# Designing a nanobody against an HxlR-type protein

The target is an HTH (helix-turn-helix) HxlR-type domain-containing protein from Actinomycetes, possibly a single domain of it. Its site spans helices, strands and a proline-rich loop. The binder is a 124-residue nanobody.

Target sequence: MGLVRDVLARVGDKWTVLVITTLGDGPLRFTALHERIAGVSQRMLSQTLRSLTRDGLITRTAYAEVPPRVEYELTPLGRSLSDTVTHVVRWVQAHQIEIVHNREVFDGAGSAAP

Starting nanobody: QVKLEESGGGLVQAGGSLRLSCAASERSDSIYFTAWFRQAPGAEREFVAVIDEISGNTYYADSVKGRFTISRDNAKVTVYLQMNNLKREDTAVYFCAVGLADIESYGPGEFDYWGQGTQVTVSS

Residues are numbered sequentially along each chain, not by an antibody scheme. On the target, the helices contribute Phe30, Thr31, Gln42, Arg43, Ser46, Gln47 and Arg50; the strands Arg60, Ala62, Val70 and Tyr72; and the loops Arg29, Tyr63 and Glu65 through Pro68.

All structures and binding effects here are predicted by computation, not measured in a laboratory. Each design changes the incumbent, the best nanobody so far, and is compared with it.

## Around target Gln42 and Pro68

Problem: How does Asp112Asn, in the nanobody's CDR3 loop, compare with the starting design?

Solution: It scores above the start and becomes the incumbent. Both side chains hydrogen-bond to target Gln42. A neutral amide may keep that bond without the cost of partly burying a charge.

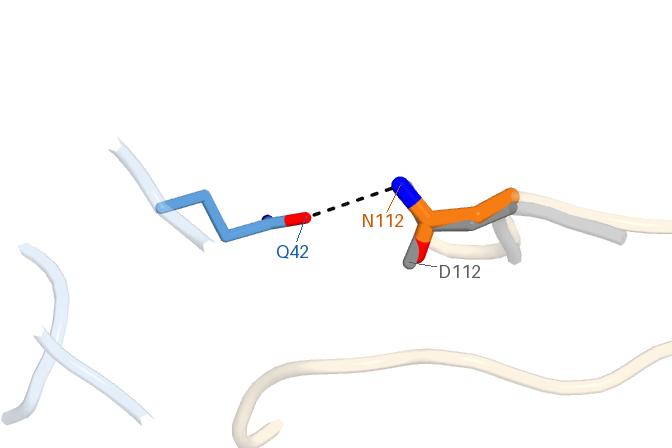
Asp112Asn is shown beside target Gln42, with the old side chain gray, the new one orange and target residues blue. Throughout, dashed lines are the polar contacts of just the one model drawn; the discussion ignores those that don't recur across predictions.

Problem: What does Phe33Trp do in CDR1?

Solution: It underperforms in silico and is dropped. The larger ring keeps target Pro68 and reaches Val70, while binder Asp29 gains a backbone hydrogen bond to target Arg50. However, Asp29 loses its salt bridge to target Arg43, and binder Tyr59 its hydrogen bond to the target's Tyr63 backbone. These losses may outweigh the added packing.

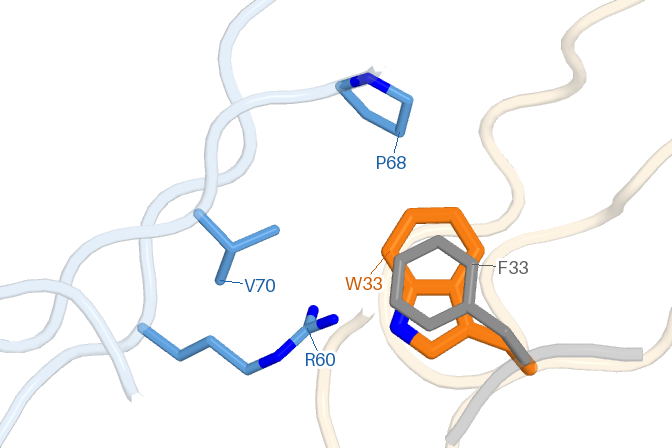
Phe33Trp is shown with target Arg60, Pro68 and Val70.

Problem: How does Ala101Pro fare in CDR3?

Solution: The calculation strongly disfavors it. The alanine sits against target Phe30 and Gln42, whereas the proline design cannot be placed reliably. Proline restricts the backbone and removes its amide hydrogen, which could distort this stretch of the loop.

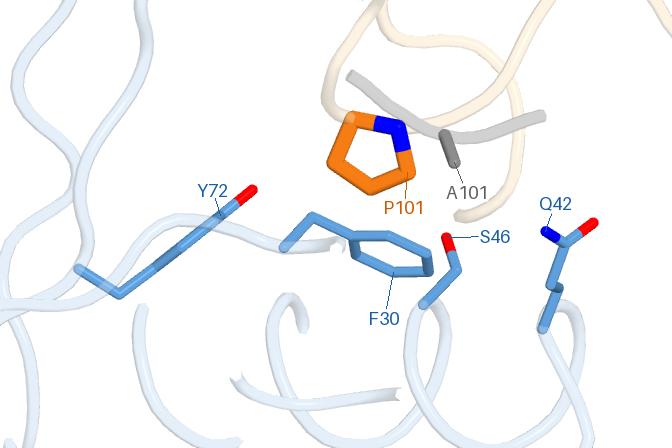
Ala101Pro is shown with target Phe30, Gln42, Ser46 and Tyr72.

## The target's strands and proline-rich loop

Problem: What follows from Asp52Tyr/Tyr59Ile in CDR2?

Solution: The design scores far below the incumbent, with no trustworthy binding position. Binder Asp52 forms a salt bridge with target Arg60, and binder Tyr59 touches target Pro68 and hydrogen-bonds to the Tyr63 backbone. The replacements remove both the charge and the hydroxyl, so either change could be responsible.

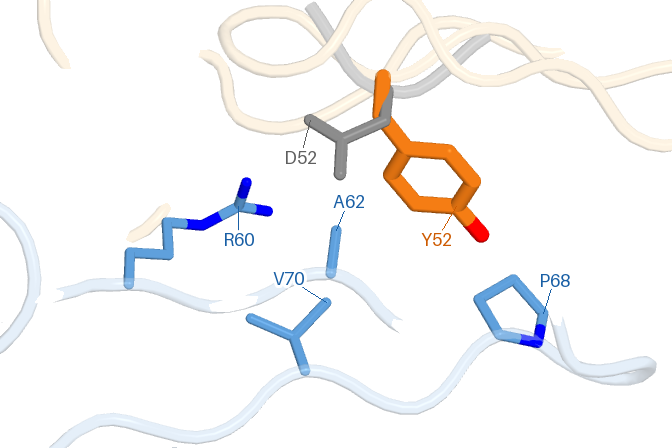
Asp52Tyr, laid onto the earlier design's pose, is shown with target Arg60, Ala62, Pro68 and Val70.

Problem: What is the effect of Asp102Arg in CDR3?

Solution: It underperforms badly in silico, and its placement is uncertain. The aspartate nestles among target Phe30, Val70 and Tyr72, hydrogen-bonding to Tyr72 and pairing with Arg60. A long, positive side chain probably crowds this pocket and repels Arg60.

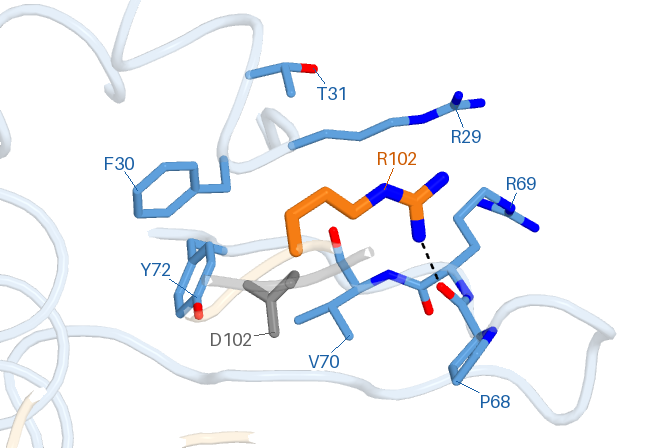
Asp102Arg is shown with target Arg29, Phe30, Thr31, Val70 and Tyr72.

Problem: Where does Tyr106Asp, also in CDR3, stand?

Solution: It scores far below the incumbent. The tyrosine covers target Val66, Pro67 and Pro68, but the aspartate only grazes Pro67. Binder Asp29 also loses its salt bridge to target Arg43, and new packing by binder Tyr59 and Glu104 does not compensate. A small charged group seems a poor cover for this nonpolar surface.

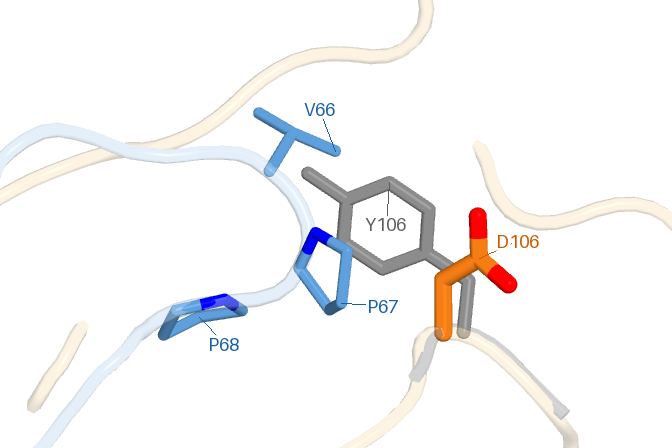
Tyr106Asp is shown with target Val66, Pro67 and Pro68.

Problem: How does the calculation treat Ser55Tyr in CDR2?

Solution: It strongly disfavors the change and finds no dependable arrangement of the complex. The serine only brushes target Arg60 and Ala62, so little contact is at stake. The tyrosine may lack room, although the contacts do not establish that.

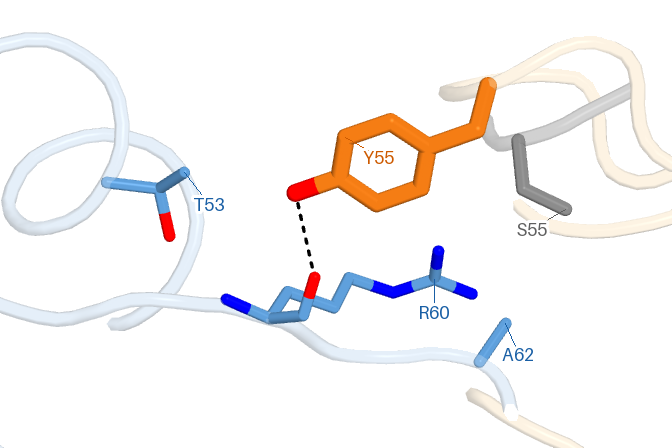
Ser55Tyr is shown with target Thr53, Arg60 and Ala62.

## CDR1 and the target's helical face

Problem: What happens with Ser30Asp/Phe33Trp in CDR1 together with Asn112Asp in CDR3?

Solution: The design scores below the incumbent. Binder Asp30 adds a salt bridge to target Arg50, and binder Trp33 reaches target Val70. But binder Asp112 hardly meets target Gln42, and binder Tyr59 loses its bond to the target backbone. The changes at 33 and 112 are each the less favored option when compared singly, so Asp30 need not be at fault.

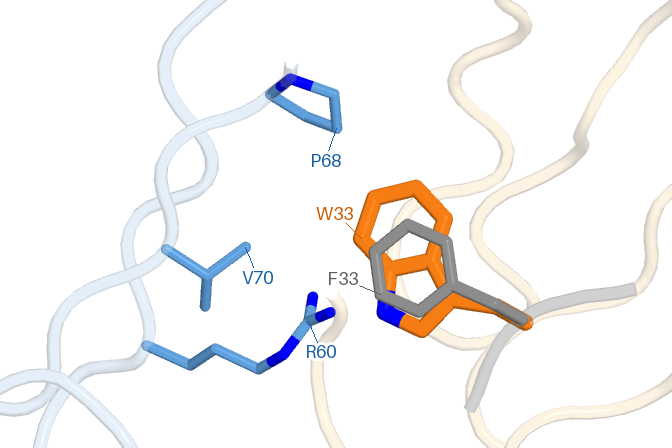
Phe33Trp is shown with target Arg60, Pro68 and Val70.

Problem: How does Phe33Trp/Leu100Phe/Tyr106Phe, spanning CDR1 and CDR3, compare?

Solution: It outperforms the incumbent in silico and replaces it. Binder Leu100 offers only a backbone hydrogen bond to target Ser46, whereas Phe100 lies against target Gln42 and Arg43. Binder Trp33 stays on target Pro68, and binder Phe106 keeps target Val66 and Pro68 but not Pro67.

Elsewhere, binder Asp29 trades its salt bridge with target Arg43 for a backbone bond to Arg50, and binder Ser30 hydrogen-bonds to target Gln47. Binder Tyr59 exchanges its hydrogen bond for contact with target Val66. The new ring at 100 is a plausible contributor, but no change is isolated, and Phe33Trp alone is disfavored in the earlier background.

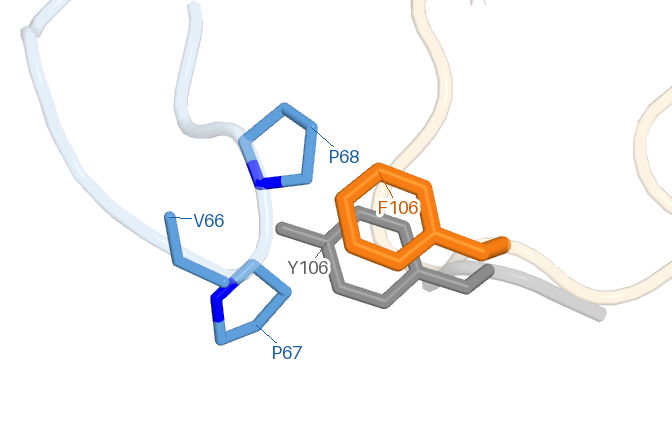
Tyr106Phe is shown with target Val66, Pro67 and Pro68.

Problem: What do Ser28Thr/Ser30Asp do in CDR1?

Solution: The design scores about level with the incumbent, which stays. Either residue at binder position 28 merely skims target Arg43 and Arg50. Binder Asp30 gains a salt bridge to target Arg43 and keeps the hydrogen bond to Gln47, while its backbone bond shifts from Ser46 to Arg50. The cost of stripping water from the charges may cancel the gain.

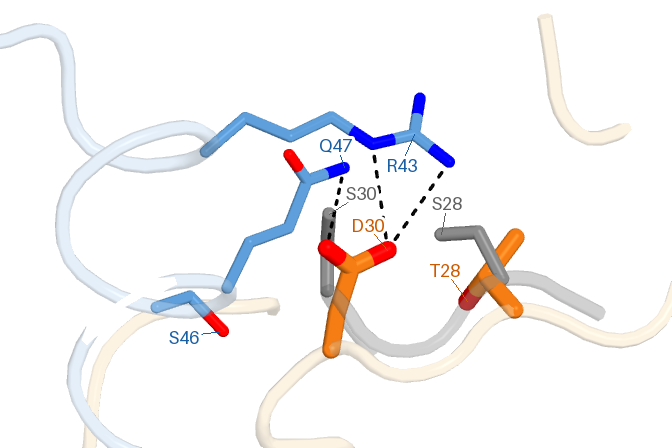
Ser30Asp and Ser28Thr are shown with target Arg43, Ser46 and Gln47.

Problem: How does Ser30Leu/Asp102Phe, in CDR1 and CDR3, fare?

Solution: The calculation heavily disfavors it and cannot settle on a complex. Leucine lacks the hydroxyl that binder Ser30 can offer target Gln47, and phenylalanine cannot reproduce binder Asp102's bonds to target Arg60 and Tyr72. The arginine result casts suspicion on position 102, but the changes are not separated here.

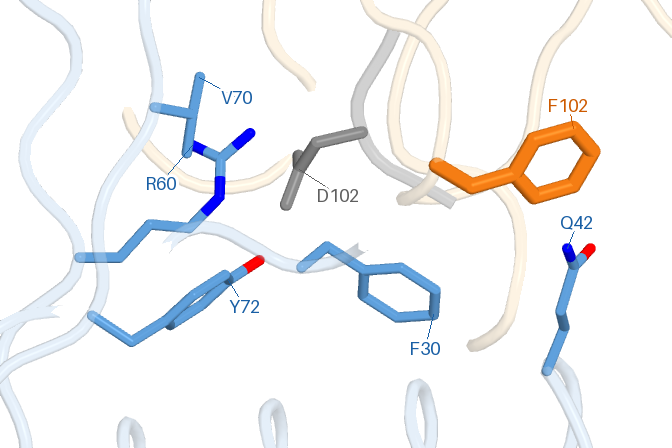
Asp102Phe is shown with target Phe30, Gln42, Arg60, Val70 and Tyr72.

Problem: What comes of Tyr32Val in CDR1 with Glu53Leu in CDR2?

Solution: Tyr32Val/Glu53Leu is favored by the calculation and becomes the incumbent. Binder Tyr32 rests against target Phe30 and Ser46 and hydrogen-bonds to the Ser46 backbone, while valine only lightly touches target Ser46, Arg50 and Arg60. Neither residue at binder position 53 makes lasting contact. Binder Glu26 gains a salt bridge to target Arg43, perhaps because CDR1 settles differently, but the contacts do not fully explain the improvement.

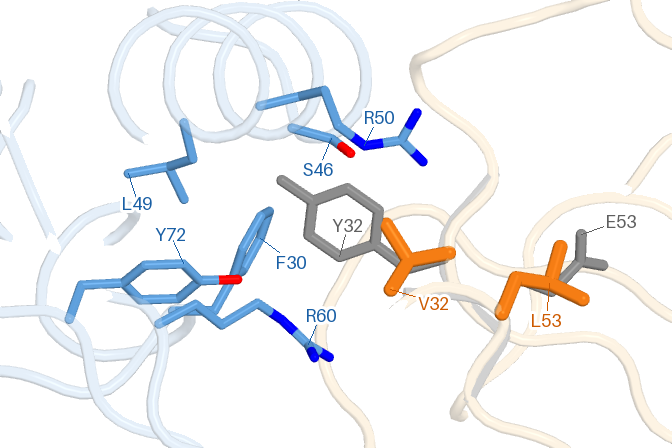
Tyr32Val and Glu53Leu are shown with target Phe30, Ser46, Arg50 and Arg60.

## CDR2 and CDR3 across the strands and loop

Problem: What is the result of Asp52Glu in CDR2?

Solution: It scores far below the incumbent. The salt bridge to target Arg60 survives, but binder Ile54 leaves that arginine. Binder Ile103 and Phe106 both lose target Pro68, with Ile103 moving to Pro67. The extra methylene may shift the nanobody enough to spoil its packing, despite new contacts at the edges.

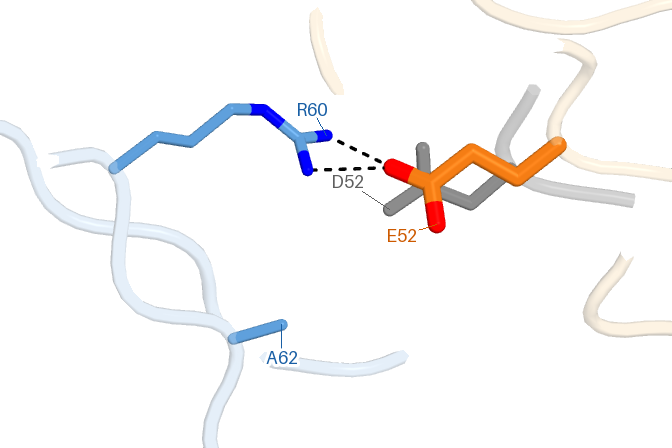
Asp52Glu is shown with target Arg60 and Ala62.

Problem: How does Phe100Pro/Phe106Met/Asn112Asp, all in CDR3, compare?

Solution: It underperforms by a wide margin in silico. Binder Pro100 scarcely reaches target Gln42, giving up the Arg43 contact and the Ser46 backbone bond. Binder Met106 holds only target Pro68, and binder Asp112 loses target Gln42. Binder Asp102 switches from target Arg60 to Arg29, and binder Glu26 releases target Arg43. The loop appears to be reseated, with no single change to blame.

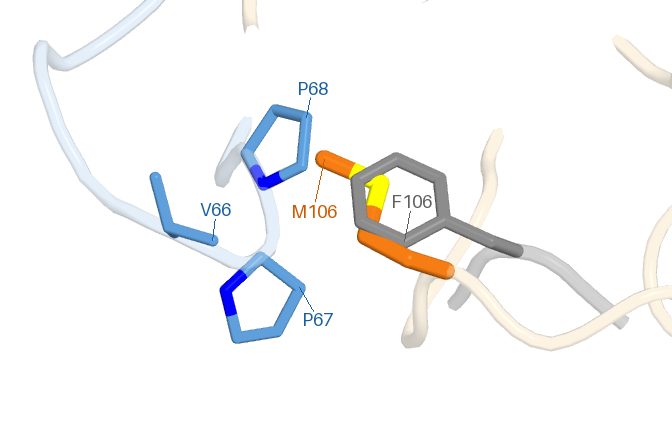
Phe106Met is shown with target Val66, Pro67 and Pro68.

Problem: What does Tyr59Lys do in CDR2?

Solution: The calculation strongly disfavors it, leaving the binding position unresolved. The tyrosine lies against target Val66 and Pro68. A flexible, charged lysine probably cannot replace that flat surface, even with target Glu65 nearby.

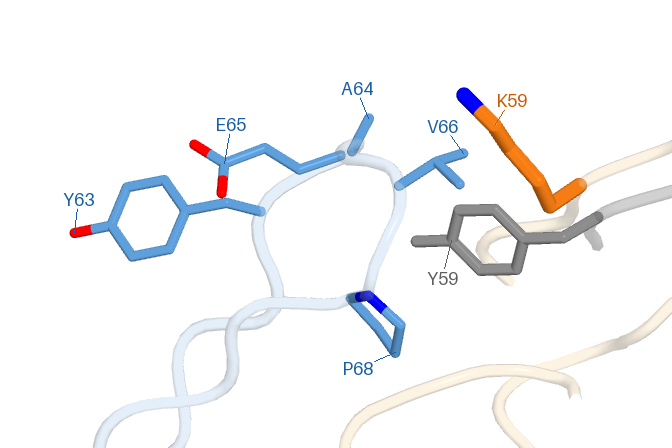
Tyr59Lys is shown with target Tyr63, Glu65, Val66 and Pro68.

Problem: Where does Ile54Tyr/Tyr59Asn/Asp102Tyr, across CDR2 and CDR3, stand?

Solution: It scores far below the incumbent and yields no credible complex. The changes replace binder Ile54 against target Arg50 and Arg60, binder Tyr59 against target Val66 and Pro68, and binder Asp102 in its pocket. Their effects cannot be separated, though the result agrees with other losses at 59 and 102.

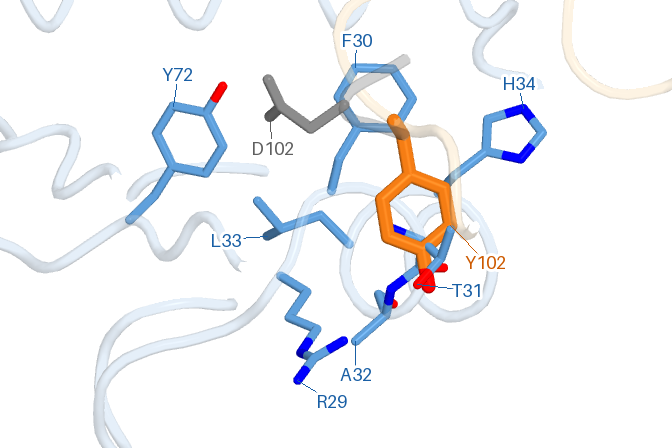
Asp102Tyr, laid onto the earlier design's pose, is shown with target Arg29, Phe30, Thr31 and Tyr72.

## What this target wants

The best design carries Tyr32Val/Phe33Trp/Glu53Leu/Leu100Phe/Tyr106Phe/Asp112Asn. It scores far above the start, and its interface is predicted with confidence.

Final nanobody: QVKLEESGGGLVQAGGSLRLSCAASERSDSIVWTAWFRQAPGAEREFVAVIDLISGNTYYADSVKGRFTISRDNAKVTVYLQMNNLKREDTAVYFCAVGFADIESFGPGEFNYWGQGTQVTVSS

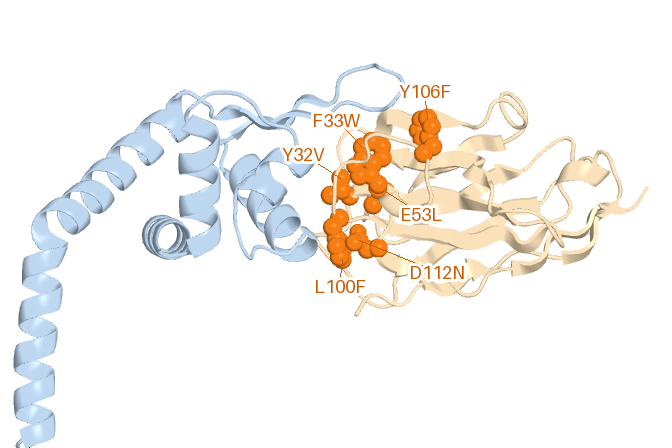
The final complex is shown with the target pale blue, the binder pale orange and side chains that differ from the start as orange spheres.

The predictions favor short acidic side chains at binder positions 52 and 102, both paired with target Arg60. At 52, even glutamate is disfavored.

They also favor nonpolar cover for the target's Val66 to Pro68 loop, supplied by aromatic rings at binder positions 33, 59 and 106 and by Ile103. Along the helices, binder Ala101 meets target Phe30, Phe100 lies against target Gln42 and Arg43, and neutral Asn112 bonds to Gln42. Binder Glu26, Asp29 and Glu104 pair with target Arg43, Arg50 and Arg29, respectively. The changes at 32, 33, 53, 100 and 106 are favored only as parts of combinations.

The predictions argue against proline at binder position 101, tyrosine at 55, lysine at 59, aspartate at 106 and bulky replacements at 102. An extra contact or salt bridge does not by itself improve a design, and its computed value appears to depend on whether the surrounding fit survives.